Interviewer: How does a nanobody grip a helical surface where greasy leucine and methionine side chains lie among charged ones? That is the problem posed by this DUF3572 family protein from Paracoccaceae.

The target sequence is MKNPGKPPVYGREAAETLGAQALEWLAGDPERLTGFLGASGLSPRELMTRASDPAILGAILDHLMTSDDLVMAFCDAMGLSYLAPQAARAVLPGGETWHWT

The starting nanobody is QVQLVESGGGLVQAGGSLRLSCAASGSTFNIVYMGWYRQAPGKQRELVAAILADGYIDYADSVKGRFTLSRDNAKNTVYLQMNSLKPEDTAVYYCNVYKLRSYWGQGTQVTVSS

Co-folded model of the target and the binder:
Amino acid sequence: MKNPGKPPVYGREAAETLGAQALEWLAGDPERLTGFLGASGLSPRELMTRASDPAILGAILDHLMTSDDLVMAFCDAMGLSYLAPQAARAVLPGGETWHWT
Amino acid sequence: QVQLVESGGGLVQAGGSLRLSCAASGSTFNIVYMGWYRQAPGKQRELVAAILADGYIDYADSVKGRFTLSRDNAKNTVYLQMNSLKPEDTAVYYCNVYKLRSYWGQGTQVTVSS
Repeated sequence: MKNPGKPPVYGREAAETLGAQALEWLAGDPERLTGFLGASGLSPRELMTRASDPAILGAILDHLMTSDDLVMAFCDAMGLSYLAPQAARAVLPGGETWHWT
Repeated sequence: QVQLVESGGGLVQAGGSLRLSCAASGSTFNIVYMGWYRQAPGKQRELVAAILADGYIDYADSVKGRFTLSRDNAKNTVYLQMNSLKPEDTAVYYCNVYKLRSYWGQGTQVTVSS
């Protein structure tokens, strides 16, 4: 069930959990996971060693938000507000950086 | 939750072979990577081999060419075939699965005698 009328509020731990859920969701579709690695420039080894790193989790959320179709598919699958990835991203490393693209 | 059952460890002479297996059960949907770490007494736990969900396999340099990781997706099981074993391979081997966080097996002892 979505909660579309109220923006979610994320603490750091909850934001890291959302990032981990995004990584899990990408892993369910090998093309999506490969696409993230290609777009981010991360090697598979870097992902394996840093999968729980909050900076990597932030980068995963950034990747989702580069495509309306991608971020909406993720939020729909998880039953989340479409505002959730942006709210979680803001509290992870690099989240104060404005992303216009 | 993910539960891990390791098997296949034991005592073997240098140059010998062992095959480890790790079966994952529980919430095994969308596993990000699976593999093996090892820890020798007095040393830090180190990666041995892991397979990413996209099929990429990474090996520690010390085991390349001697160890082969494989995965049976239908059984959510990974196997580590360890050939040309050396005394330096002596360690407790831990199955590792990453889904939302790391899950670890209880460990299986591999002892390689000279």

Designer: It has to cover the greasy parts while giving the charges suitable partners. Every structure and outcome here is computed, with no assay behind it. Numbering is sequential along each chain, without an antibody scheme, and each mutant is compared with its parent, the best design so far.

Interviewer: In CDR1, binder Val32 rests against target Leu23 and Ala27. Should I expect p.Val32Lys to boost binding?

Designer: No, expect a steep decline, with no reliable pose predicted. A long, charged side chain probably suits this nonpolar patch poorly.

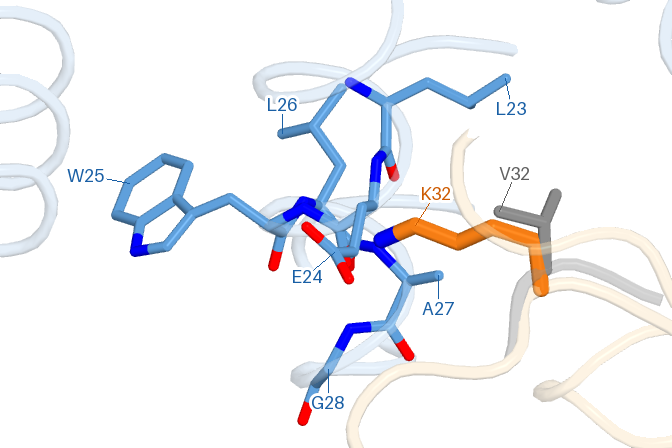
Here p.Val32Lys is overlaid on the parent's pose near target Leu23 and Ala27, with the old side chain gray, the new orange and target residues blue. Here and below, any dashes link polar atoms that lie close in one sampled model; the discussion ignores those that don't recur across predictions.

Interviewer: Binder Asn30 touches target Glu24 and Gly28. Could p.Asn30His cost some grip?

Designer: Yes, the predicted grip loosens. Histidine keeps the same neighbors and binder Asp58 gains target Met48, so the contacts don't explain the decline.

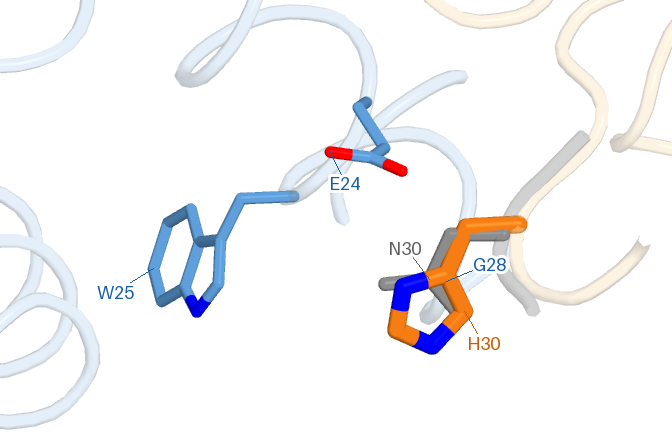
The p.Asn30His substitution beside target Glu24 and Gly28.

Interviewer: Back at Val32, by target Leu23 and Ala27, how should p.Val32Asp rank?

Designer: Far below the parent in predicted binding, with no trustworthy pose. Burying a carboxylate against hydrocarbon is likely costly.

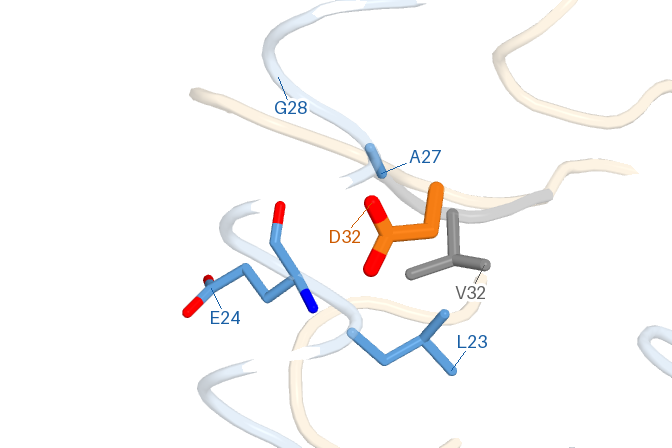
An overlay of p.Val32Asp on the parent's pose, near target Leu23, Glu24 and Ala27.

Interviewer: With p.Val32Ile against that same patch, is binding tightened or loosened?

Designer: Greatly loosened, by the look of the prediction, which settles on no clear pose. Isoleucine adds just one carbon, so shape seems to matter as well as greasiness.

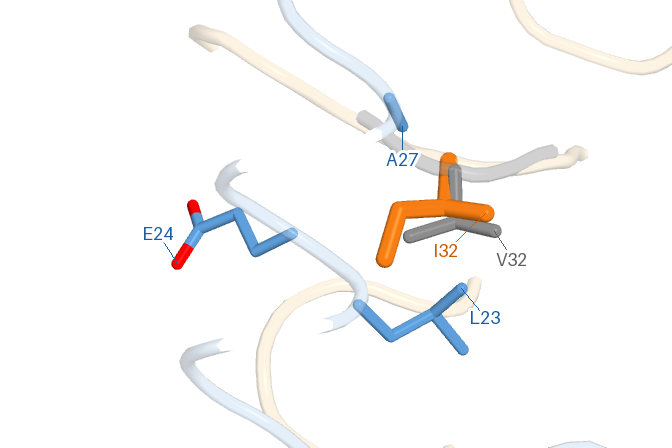
The p.Val32Ile substitution by target Leu23, Glu24 and Ala27.

Interviewer: In CDR2, binder Tyr56 leans on target Pro44. Should I expect a boost from p.Tyr56Asn?

Designer: Yes, a boost is likely, and this mutant becomes the parent. Asparagine still touches Pro44, while binder Asp58 gains target Met48 and binder Leu52 loses target Leu33. The ring appears dispensable, though these shifts don't clearly explain the gain.

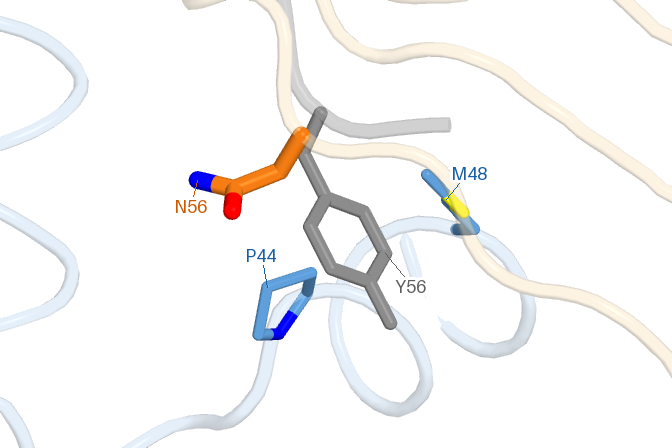
The p.Tyr56Asn substitution with target Pro44 and Met48.

Interviewer: Binder Val32 meets target Leu23 and Ala27, and binder Ile51 only grazes target Met48. Could p.Val32Leu plus p.Ile51Arg cost some grip?

Designer: Yes, the modelled grip loosens sharply, leaving no dependable pose. Added bulk or charge could be responsible, but this mutant cannot separate the two substitutions.

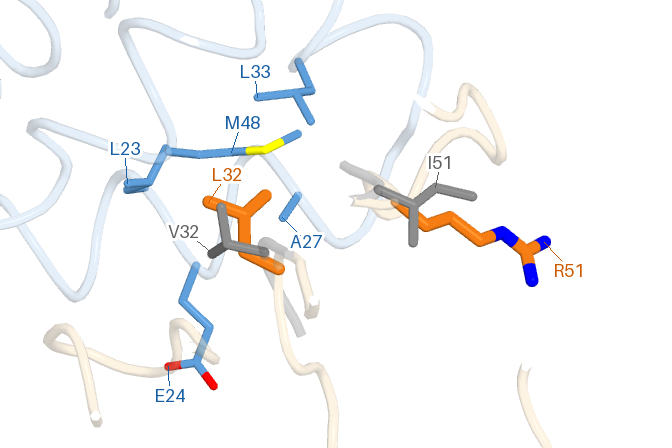
The p.Val32Leu and p.Ile51Arg substitutions near target Leu23, Ala27 and Met48.

Interviewer: Binder Ala53 sits against target Ala27. How should p.Ala53Gly rank?

Designer: Far below the parent, computationally, with its placement uncertain. Glycine removes the contacting methyl group and may make the loop too flexible.

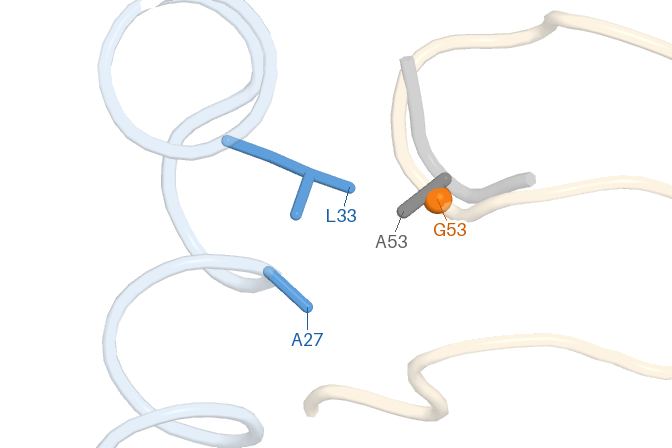
The p.Ala53Gly substitution near target Ala27 and Leu33.

Interviewer: And with p.Ala53Pro at that Ala27 contact, is binding tightened or loosened?

Designer: Much loosened, the prediction suggests, again without a credible pose. Proline restricts the backbone and removes its amide hydrogen. Alanine probably supplies both the size and the loop shape this spot needs.

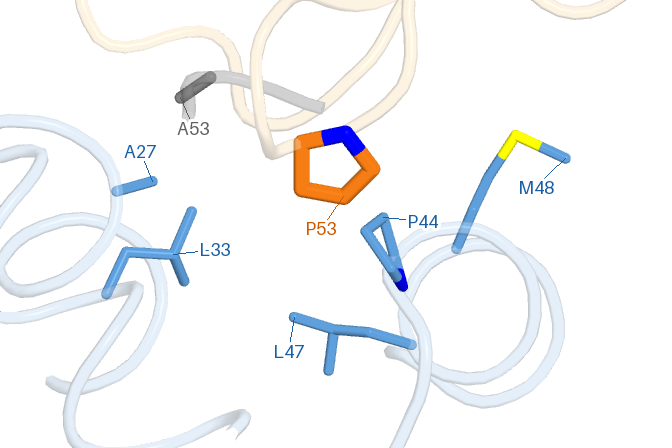
The p.Ala53Pro substitution near target Ala27, Leu33 and Leu47.

Interviewer: Binder Tyr33 lies against target Met48 and hydrogen-bonds to its backbone. Should I expect p.Tyr33Asn to boost binding?

Designer: No, expect a large decline, with no convincing pose. Asparagine can form hydrogen bonds, but presumably cannot cover methionine as a broad ring does.

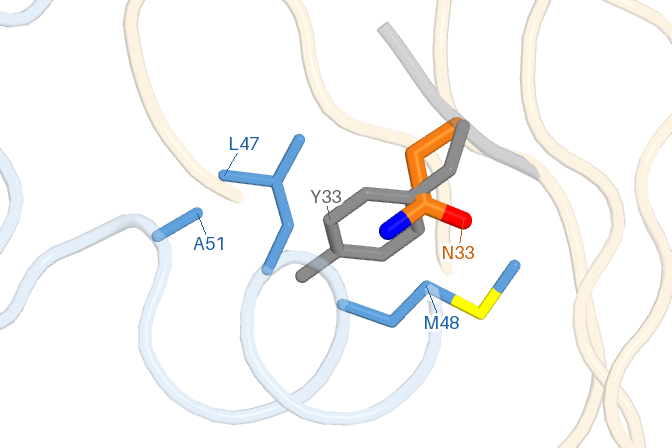
An overlay of p.Tyr33Asn on the parent's pose, by target Leu47, Met48 and Ala51.

Interviewer: Could p.Val32Leu alone, where valine meets target Leu23 and Ala27, cost some grip?

Designer: Yes, the predicted grip loosens, though a pose survives. Leucine keeps both contacts and reaches target Leu33, which binder Leu52 also regains. However, binder Asp58 loses target Met48, and binder Tyr98 loses target Leu23. The extra bulk may nudge the interface out of register. This milder decline also suggests that p.Ile51Arg added to the earlier damage.

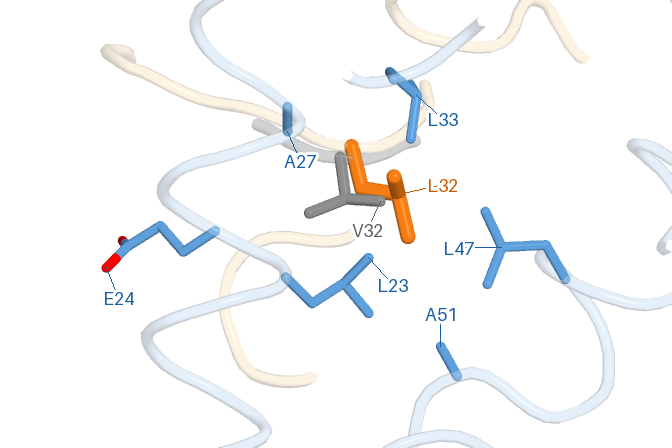
The p.Val32Leu substitution among target Leu23, Ala27 and Leu33.

Interviewer: Binder Asp54 touches target Pro30 and Leu33 and hydrogen-bonds to Thr34. In CDR3, binder Tyr98 touches target Leu23 and Ala51, hydrogen-bonding to Ser52 and the Ala51 backbone. How should p.Asp54Asn with p.Tyr98Trp rank?

Designer: Above the parent in predicted binding, so both carry forward. Asn54 keeps aspartate's contacts without its charge. Trp98 gives up the backbone bond, keeps the rest and reaches target Ala20. Less charge beside nonpolar residues could help, as could a broader ring, but neither substitution is isolated.

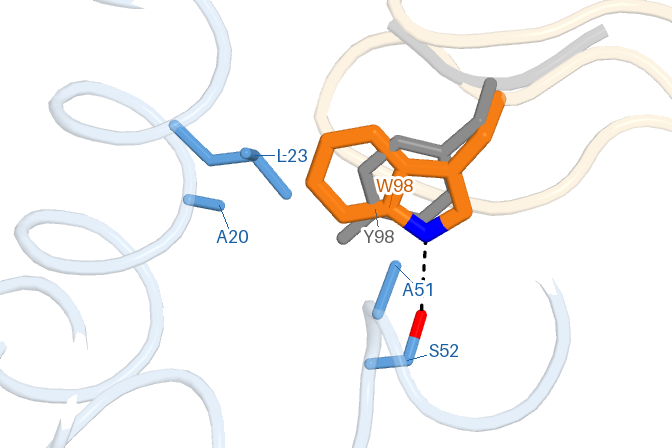
The p.Tyr98Trp substitution with target Ala20, Leu23, Ala51 and Ser52.

Interviewer: Binder Ala50 touches target Met48. With p.Ala50Trp, is binding tightened or loosened?

Designer: Loosened considerably, going by the prediction. Tryptophan keeps Met48 and adds target Pro44 and Arg45, but binder Leu52 loses target Leu47, and binder Asp58 no longer nestles against Arg45. The large ring seems to crowd out its neighbors.

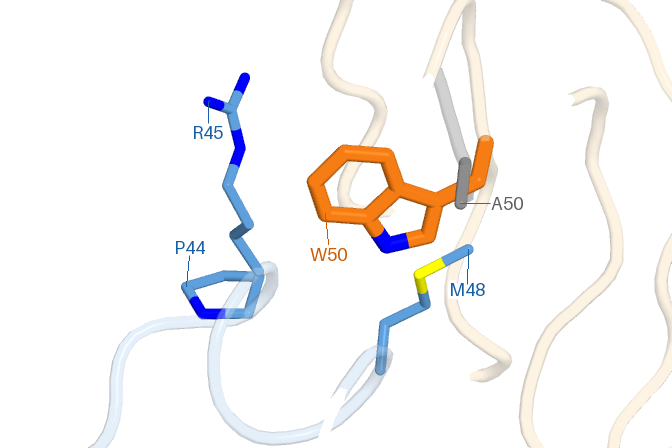
The p.Ala50Trp substitution against target Pro44, Arg45 and Met48.

Interviewer: Binder Asn54 meets target Pro30, Leu33 and Thr34, and binder Asn56 meets target Pro44. Should I expect a boost from p.Asn54Lys with p.Asn56Lys?

Designer: No, expect a severe decline, and no reliable pose. Long, positive side chains may forfeit the Thr34 hydrogen bond or sit badly on this largely nonpolar surface. Either substitution could be responsible.

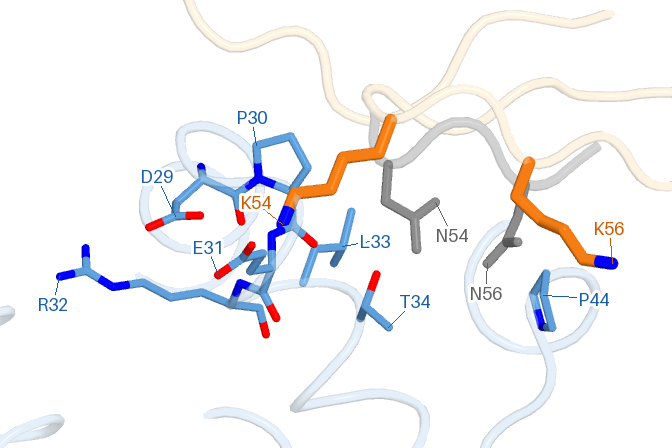
An overlay of p.Asn54Lys and p.Asn56Lys on the parent's pose, near target Pro30, Leu33, Thr34 and Pro44.

Interviewer: Binder Tyr33 still covers target Met48 and bonds to its backbone. Could p.Tyr33Phe cost some grip?

Designer: No, the predicted grip tightens, making this the parent. Phenylalanine loses the hydrogen bond, keeps Met48 and adds target Ala51. Taken with the asparagine mutant, this suggests the ring is what matters. The hydroxyl's bond may not repay the cost of shedding water.

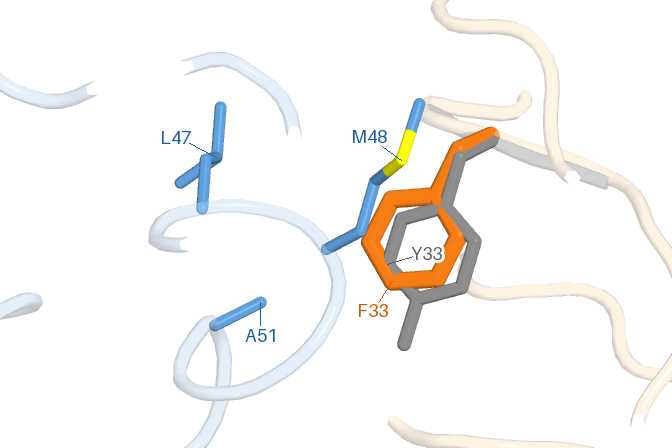
The p.Tyr33Phe substitution by target Leu47, Met48 and Ala51.

Interviewer: Binder Asn54 touches target Pro30 and Leu33 and bonds to Thr34. How should p.Asn54Tyr rank?

Designer: Far below the parent, as modelled. Tyrosine hydrogen-bonds to the backbone of target Ala27, Gly28 and Asp29 and touches Gly28, Asp29 and Pro30, but leaves Leu33 and Thr34. Binder Ala53 also loses target Ala27, and binder Asp58 loses target Met48. The new bonds apparently cannot make up for a disturbed CDR2 fit.

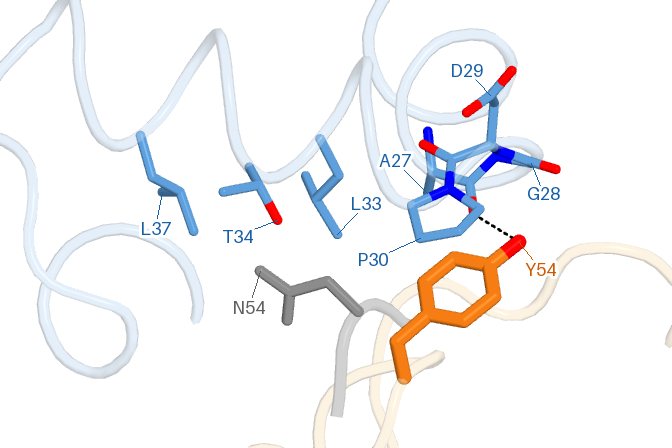
The p.Asn54Tyr substitution near target Ala27, Gly28, Asp29, Pro30 and Thr34.

Interviewer: Binder Ala50 touches target Met48, and binder Leu52 lies against target Pro44, Leu47 and Met48. With p.Ala50Leu and p.Leu52Ser, is binding tightened or loosened?

Designer: Badly loosened, by the look of the prediction, with no dependable pose. Serine would strip away nonpolar contact, and leucine might crowd position 50, though their effects cannot be separated.

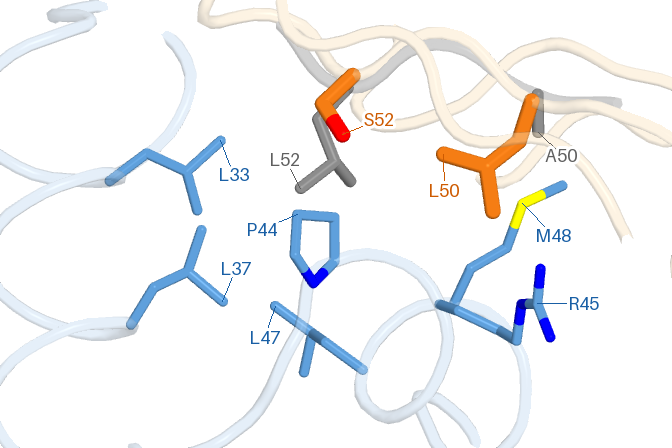
The p.Ala50Leu and p.Leu52Ser substitutions near target Pro44, Leu47 and Met48.

Interviewer: Which design comes out best overall?

Designer: The one carrying p.Tyr33Phe, p.Asp54Asn, p.Tyr56Asn and p.Tyr98Trp. It is predicted to bind far better than the start, and its interface is modelled with confidence.

Its sequence is QVQLVESGGGLVQAGGSLRLSCAASGSTFNIVFMGWYRQAPGKQRELVAAILANGNIDYADSVKGRFTLSRDNAKNTVYLQMNSLKPEDTAVYYCNVWKLRSYWGQGTQVTVSS

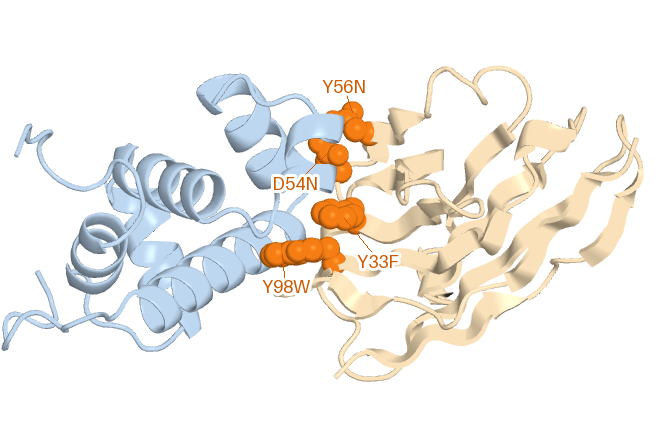
The final complex, with the target pale blue, the binder pale orange and side chains that differ from the start as orange spheres.

Interviewer: So what does this target want from a binder?

Designer: The predictions favor closely fitted nonpolar side chains: binder Val32 and Ala53 around target Ala27, and binder Phe33, Ala50 and Leu52 around target Met48. They favor asparagine at binder positions 30 and 56. Binder Asn54, bonding to target Thr34, and binder Trp98, spanning target Ala20, Leu23 and Ala51, are supported as a pair.

Salt bridges join binder Asp58 to target Arg45 and binder Lys99 to target Glu24, while binder Leu100 covers target Ala20, Gln21 and Glu24. Those binder positions go unvaried, so their worth is untested.

On the binder, the predictions argue against charge or extra bulk at 32, glycine or proline at 53, losing the ring at 33, large rings at 50 or 54, and paired lysines at 54 and 56. A new contact seems a poor bargain when it pushes neighboring side chains off theirs.